# Shaping a minibinder against a bacterial HNH domain-containing protein

The starting design is a helical, 73-residue minibinder that rests mainly its third and fourth helices against a bacterial HNH domain-containing protein. All structures and binding outcomes here are computed, not measured.

Target sequence: MQCGLCQREMENLTVHHLIPKQKDGAKGPKVDICSACHRQVHALFDNARLAQELNTVEKLQEEPQMKKFLAWVRKQKPDKRIKVNR

Starting design: SEEEEDEAELARLMPPEEEERYLANGEYAAQRLQKLLPDDDDELVNAAGMLVAADDPRKKRRALVKIMRKIRR

The two are predicted to dock like this:
């Protein structure tokens, strides 16, 4: 499966709600991304900025901090043996 | 404060010249440190990614503490 942000081929993906659930519930737009990208999105950006400024895949990919992360993470090996209980 | 604790911890974990070089150039830091990190540990991948990506030096210091603790272990 391909990560929606870094585009690496992954065995497992997580779901990122492009608009945080507090604003829209489970019916809002979603993208499947790897755990590394998912953790990085929430490490870099708060929910207000995600909802207001970074609410599409394209906006996330073009954000300067995320762009640097994506360029770096694409050089890392895909996680083919993800430990689900980690 | 958490900032002061992270600064003190980094002073114990690495020479100040290396700390300054890593904080000033996140790509350099990530390239050097990624060879020492397990590639299946998402927390360390994200810590290295934070050194590369973050503009906030407080986030970079926190990430570097996480990485250096694992390397010295």
């Amino acid at each position: 499966m391909q990560c929606g942000l870094c585009q690496r081929e992954m065995e497992n993906l997580t779901v990122h709600h492009l608009i945080p659930k507090q604003k829209d519930g489970a019916k809002g737009p979603k993208v499947d991304i790897c755990s590394a990208c998912h953790r990085q999105v929430h490490a870099l950006f708060d929910n207000a900025r995600l909802a207001q400024e970074l609410n599409t895949v394209e906006k996330l990919q073009e954000e300067p901090q995320m762009k640097k992360f994506l360029a770096w993470v694409r050089k890392q090996k895909p996680d083919k043996r993800i430990k689900v209980n980690r | 404060s958490e900032e002061e604790e992270d600064e003190a911890e980094l002073a114990r974990l690495m020479p100040p010249e290396e700390e300054e070089r890593y904080l000033a150039n996140g790509e350099y830091a990530a390239q050097r440190l990624q060879k020492l990190l397990p590639d299946d540990d998402d927390e360390l991948v994200n810590a290295a990614g934070m050194l590369v990506a973050a503009d906030d030096p407080r986030k970079k210091r926190r990430a570097l503490v996480k990485i250096m603790r694992k390397i010295r272990r």

Binder helix 4 runs from target S35, R39 and Q40 to a greasier patch around L44, F69 and W72, while helix 3 meets W72 and Q76. Each round makes substitutions in the parent sequence, the best design up to that point.

## Round 1: G49Y

Q: Binder G49, in helix 4, only grazes target Q40, F69 and W72. What's the verdict on G49Y?

A: Unfavourable, with weaker predicted binding. No reliable bound arrangement emerges, perhaps because the helix lies too close to the target to admit a ring.

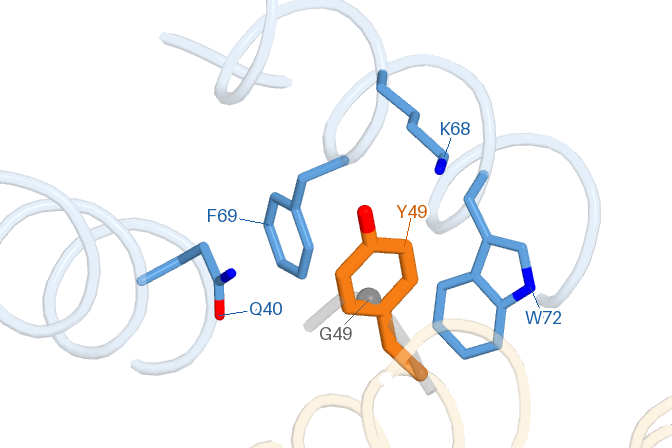
G49Y near target Q40, F69 and W72, with the old side chain gray, the new one orange and target residues blue. The close-ups each come from a single predicted structure, whose polar contacts are dashed; the text follows the consensus of the predictions, so the two can differ.

## Round 2: Q34A

Q: Binder Q34, in helix 3, hydrogen-bonds to target Q76. Does Q34A favour or disfavour binding?

A: It is predicted to do neither, so the parent sequence stays. Alanine only brushes target W72 and Q76, suggesting that the hydrogen bond adds little in this design.

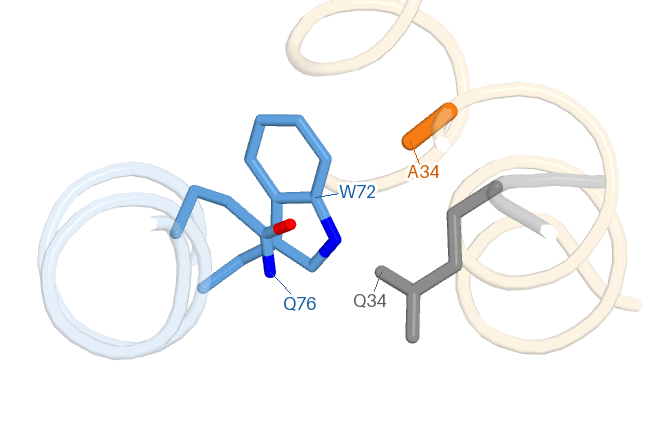
Q34A beside target W72 and Q76.

## Round 3: G49F

Q: Binder G49 lightly contacts target Q40, F69 and W72. Is G49F worse at binding than the parent sequence?

A: Yes, it is predicted to be worse, and its placement is uncertain. Phenylalanine lacks tyrosine's hydroxyl, so bulk is the likelier shared problem.

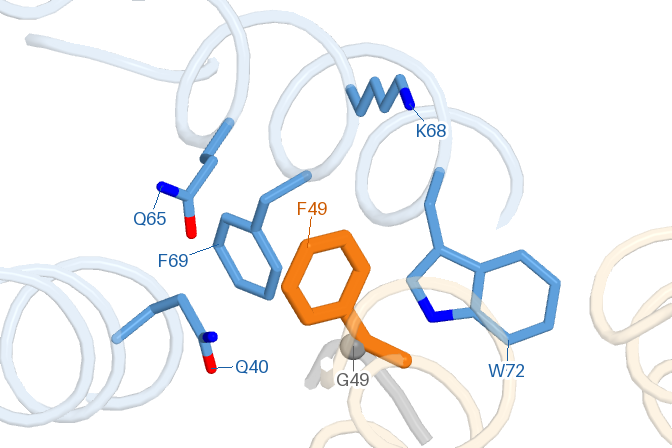
G49F beside target Q40, F69 and W72.

## Round 4: D42E

Q: Binder D42, in helix 4, hydrogen-bonds to target S35 and sits near the like-charged target D79. Would D42E compromise the binder's hold?

A: Unlikely; the predicted hold tightens greatly. Glutamate keeps the hydrogen bond, nestles against target S35 and A36, and forms a salt bridge with R39. Its extra carbon probably lets the acid reach a positive partner and escape repulsion. D42E is carried forward.

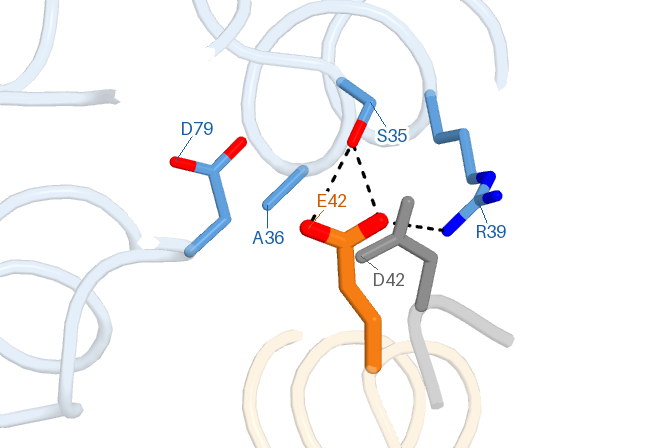
D42E among target S35, A36, R39 and D79.

## Round 5: V45F

Q: Binder V45, in helix 4, leans on target Q76 and makes a backbone hydrogen bond to W72. Is the effect of V45F on affinity positive, negative or null?

A: Negative, as modelled. The ring reaches target A36, W72, V73 and Q76, but binder E42 loses its contact with A36, and N46 its hydrogen bond there. Those losses may outweigh the added packing.

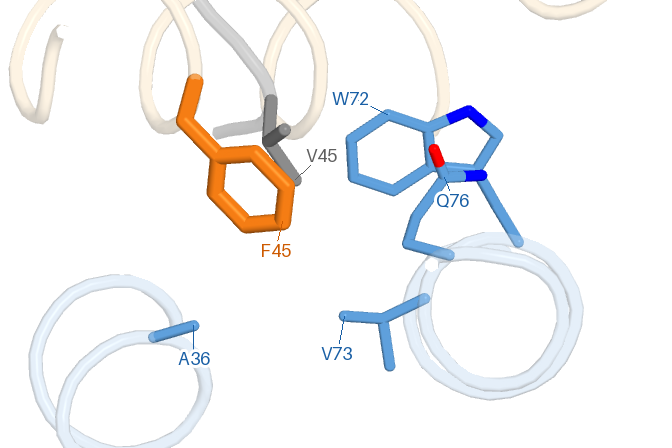
V45F among target A36, W72, V73 and Q76.

## Round 6: A30N, N46F and G49F

Q: Binder A30 rests on target W72, binder N46 hydrogen-bonds to target A36 and Q40, and G49 skims the surface. How do A30N, N46F and G49F affect complex formation?

A: It is predicted to be strongly disfavoured, with no dependable docking. G49F has already lost alone in an earlier parent, but the three effects cannot be separated here.

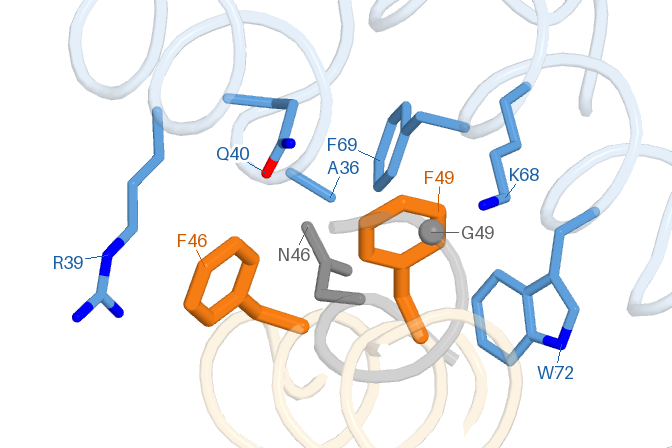
N46F and G49F near target A36, Q40, F69 and W72.

## Round 7: L33M, A54M and D55T

Q: Binder L33 grazes target W72. In the binder loop, A54 brushes target L44 and Q65, and the D55 backbone hydrogen-bonds to Q65. What's the verdict on L33M, A54M and D55T?

A: Very unfavourable, with much weaker predicted binding. There is no trustworthy complex to show which substitution is responsible.

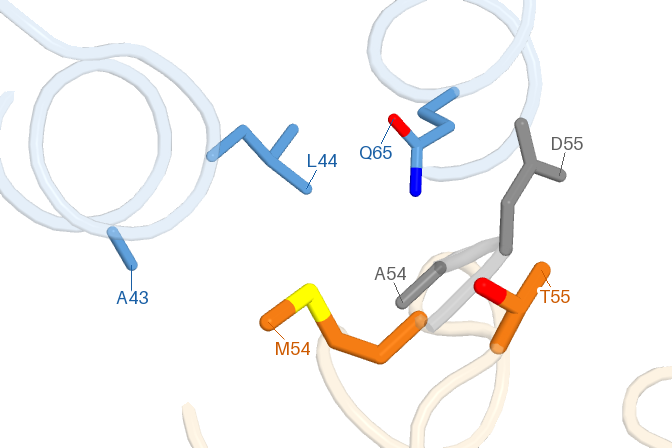
A54M and D55T near target A43, L44 and Q65.

## Round 8: N46A, M50I and A53T

Q: Along binder helix 4, N46 bonds to target A36 and Q40, M50 covers target A43 and L44, and A53 meets target K68 and F69. Do N46A, M50I and A53T favour or disfavour binding?

A: They strongly disfavour predicted binding, leaving the placement unresolved. Alanine removes a hydrogen-bonding amide, and the two beta-branched residues may sit poorly in a helix, but no cause is isolated.

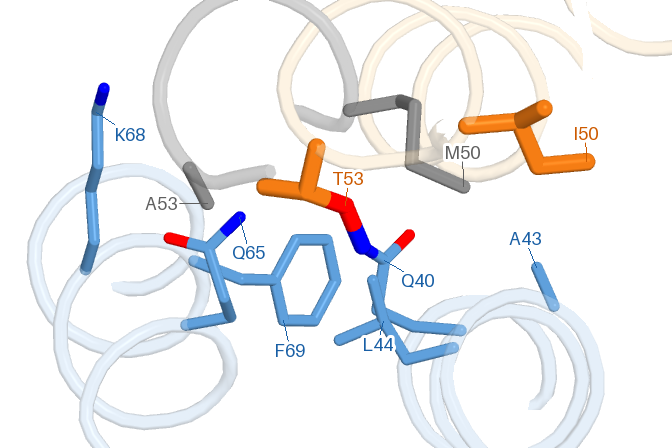
A53T and M50I near target A43, L44, K68 and F69.

## Round 9: Q31D

Q: Binder Q31, in helix 3, has no lasting target contact. Is Q31D worse at binding than the parent sequence?

A: Yes, it is computed to be worse. Aspartate hydrogen-bonds to target W72 and binder E27 pairs with target K75, but the binder shifts and its D39 loses a salt bridge to target K77. The trade appears unprofitable here.

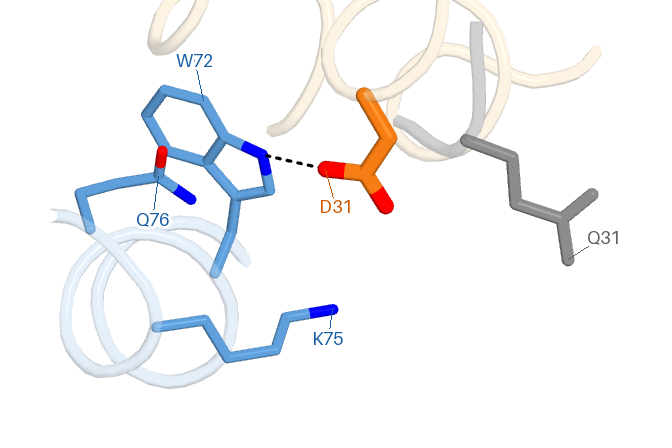
Q31D near target W72, K75 and Q76.

## Round 10: Y22F, Q34L and M50I

Q: Binder Y22, in helix 2, makes no consistent contact; Q34 touches target W72 and bonds to Q76; M50 covers target A43 and L44. Would Y22F, Q34L and M50I compromise the hold?

A: Yes, severely, by prediction. F22 stays unengaged, L34 keeps only target W72, and I50 keeps only A43. Losing these contacts and the salt bridge to target K77 may all contribute.

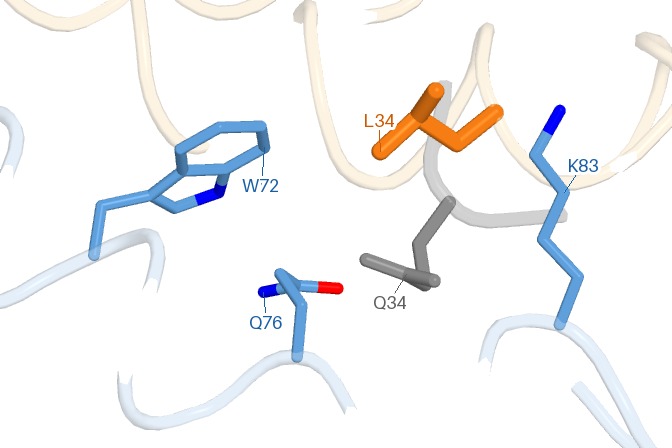
Q34L near target W72, Q76 and K83, with the old binder laid onto the new pose.

## Round 11: M50T

Q: Binder M50 lies against target A43 and L44. Is the effect of M50T on affinity positive, negative or null?

A: The predicted effect is negative. Threonine hydrogen-bonds to target Q40, which apparently does not repay the loss of methionine's hydrophobic reach in this parent. Binder Q34 and V45 also lose interactions with target W72.

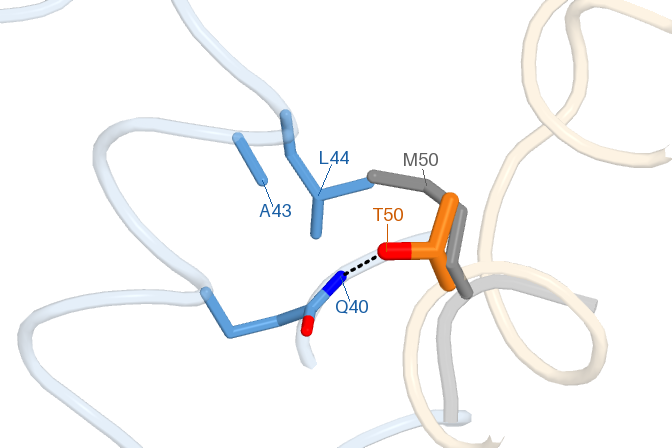
M50T beside target Q40, A43 and L44.

## Round 12: Q34L

Q: Binder Q34 rests on target W72 and hydrogen-bonds to Q76. What does Q34L alone do to complex formation?

A: It is predicted to be strongly disfavoured. Leucine retains W72 but cannot bond to Q76. The binder shifts, parting its A30 from target W72 and its D39 from target K77, so glutamine may help position this parent.

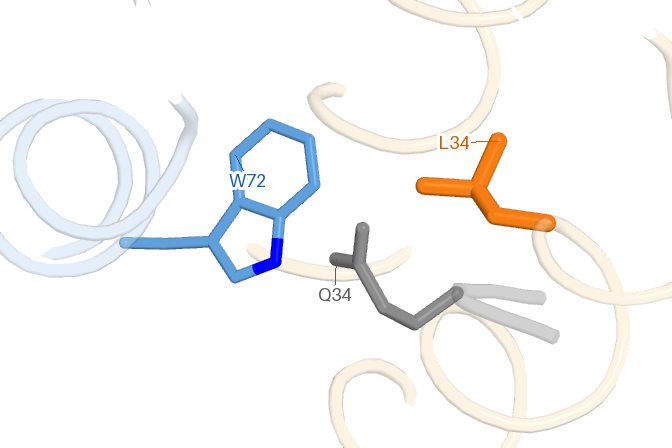
Q34L beside target W72, with the old binder laid onto the new pose.

## Round 13: A30Y, G49Q and D55K

Q: Binder A30 sits on target W72, G49 grazes target Q40, F69 and W72, and D55 contacts target Q65. What's the verdict on A30Y, G49Q and D55K?

A: Very unfavourable, with far weaker predicted binding and no credible docking. Enlarging two small residues may crowd target W72, though the charge reversal could also matter.

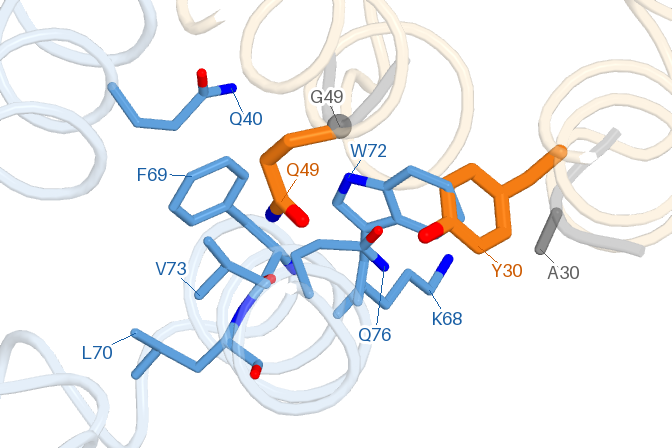
A30Y and G49Q near target Q40, F69 and W72, with the variant laid onto the earlier pose.

## Round 14: E42D, A53L and A54S

Q: Binder E42 engages target S35, A36 and R39; A53 meets target K68 and F69; A54 brushes target L44 and Q65. Do E42D, A53L and A54S favour or disfavour binding?

A: They heavily disfavour modelled binding. The binder docks differently, with D42 against target R81, L53 against target K68, F69, W72 and V84, and S54 just reaching target R86. Undoing round 4 plausibly contributes, but is not tested alone.

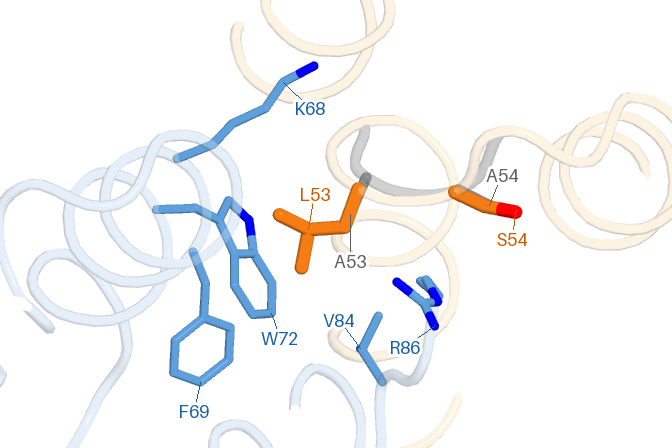
A53L and A54S near target F69, W72, V84 and R86, with the old binder laid onto the new pose.

## Round 15: Q31D, V45F and M50T

Q: Binder Q31 has no stable partner, V45 contacts target W72 and Q76, and M50 covers target A43 and L44. Is the combination of Q31D, V45F and M50T worse at binding than the parent sequence?

A: No, it is predicted to be better, although each loses alone. D31 hydrogen-bonds to target W72, F45 fits against target A36, W72, V73 and Q76, and T50 bonds to target Q40. The salt bridge to target K77 goes, but binder E27 pairs with target K75 and N46 gains a bond to the Q40 backbone. The substitutions may suit a shared fit that none secures alone. All three are carried forward.

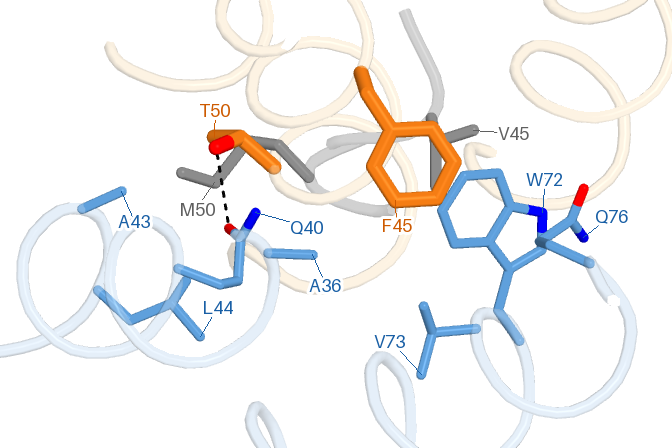
V45F and M50T among target A36, Q40, L44, W72 and Q76.

## Round 16: G49F

Q: In the new parent sequence, binder G49 still skims target Q40, F69 and W72. Would G49F compromise the hold?

A: Yes, the predicted hold is far weaker, with no reliable placement. The remodelled interface seemingly still lacks room for a ring here.

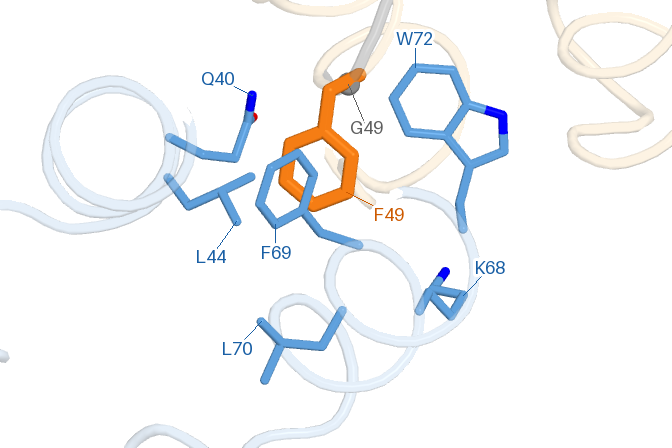
G49F near target Q40, F69 and W72, with the variant laid onto the earlier pose.

## Round 17: Q34L

Q: Binder Q34 now only brushes target W72 and Q76. Is the effect of Q34L on affinity positive, negative or null?

A: Positive, by prediction. Leucine settles against W72. Unlike in round 12, glutamine has no hydrogen bond to give up, so the hydrophobic contact probably comes at little cost. Q34L is carried forward.

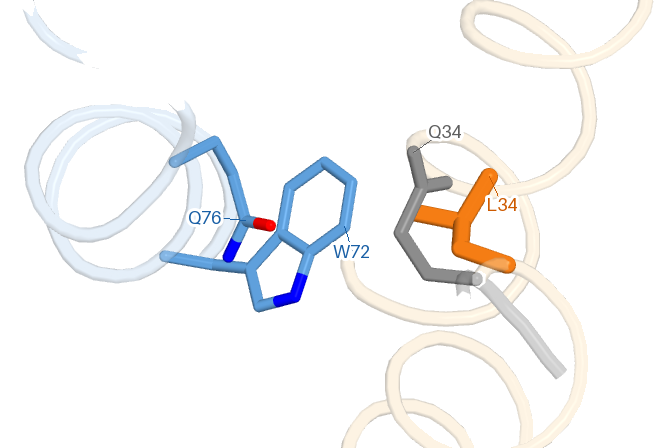
Q34L beside target W72 and Q76.

## Round 18: E27A

Q: Binder E27, in helix 3, lies against target W72 and forms a salt bridge with K75. How does E27A affect complex formation?

A: It is predicted to be essentially unaffected, so E27 stays. Alanine only grazes W72, while binder A53 gains a backbone hydrogen bond to target K68. The salt bridge may be worth little, or its loss may be offset.

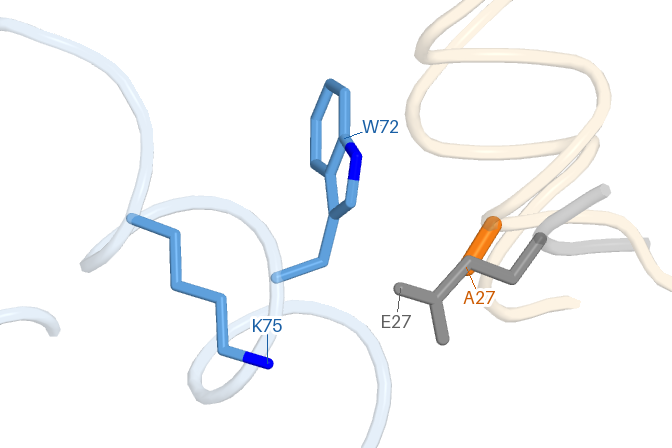
E27A beside target W72 and K75.

## What this target wants from a binder

The best design overall, from round 17, carries Q31D, Q34L, D42E, V45F and M50T. It is predicted to bind far better than the start, with a confidently modelled interface.

Final design: SEEEEDEAELARLMPPEEEERYLANGEYAADRLLKLLPDDDEELFNAAGTLVAADDPRKKRRALVKIMRKIRR

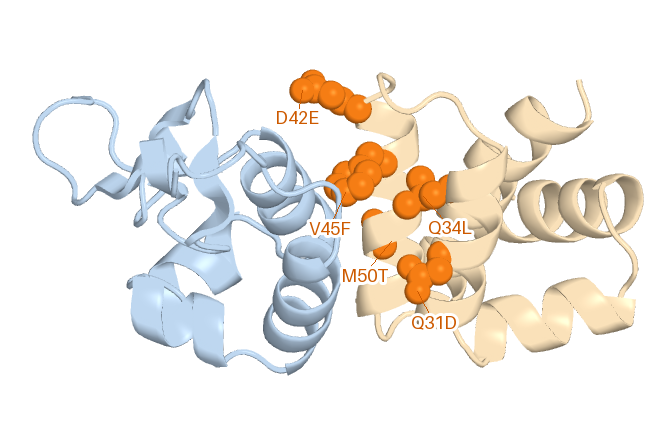
The final complex, with the target pale blue, the binder pale orange and side chains that differ from the start as orange spheres.

The predictions favour surrounding target W72 with hydrophobic side chains, here binder A30, L34, F45, A48 and V52, plus a hydrogen bond from D31. At the polar end, they favour glutamate over aspartate at binder position 42, where it reaches target R39, while binder N46 and T50 hydrogen-bond to target Q40. Binder A53 and D55 extend the interface to target F69 and Q65, though neither is tested alone.

These preferences depend on context: D31, F45 and T50 are favoured together but not singly, and L34 only once they are present. The predictions also favour keeping glycine at binder position 49 and avoiding bulk there, where a residue with little contact may be what lets the helix lie close.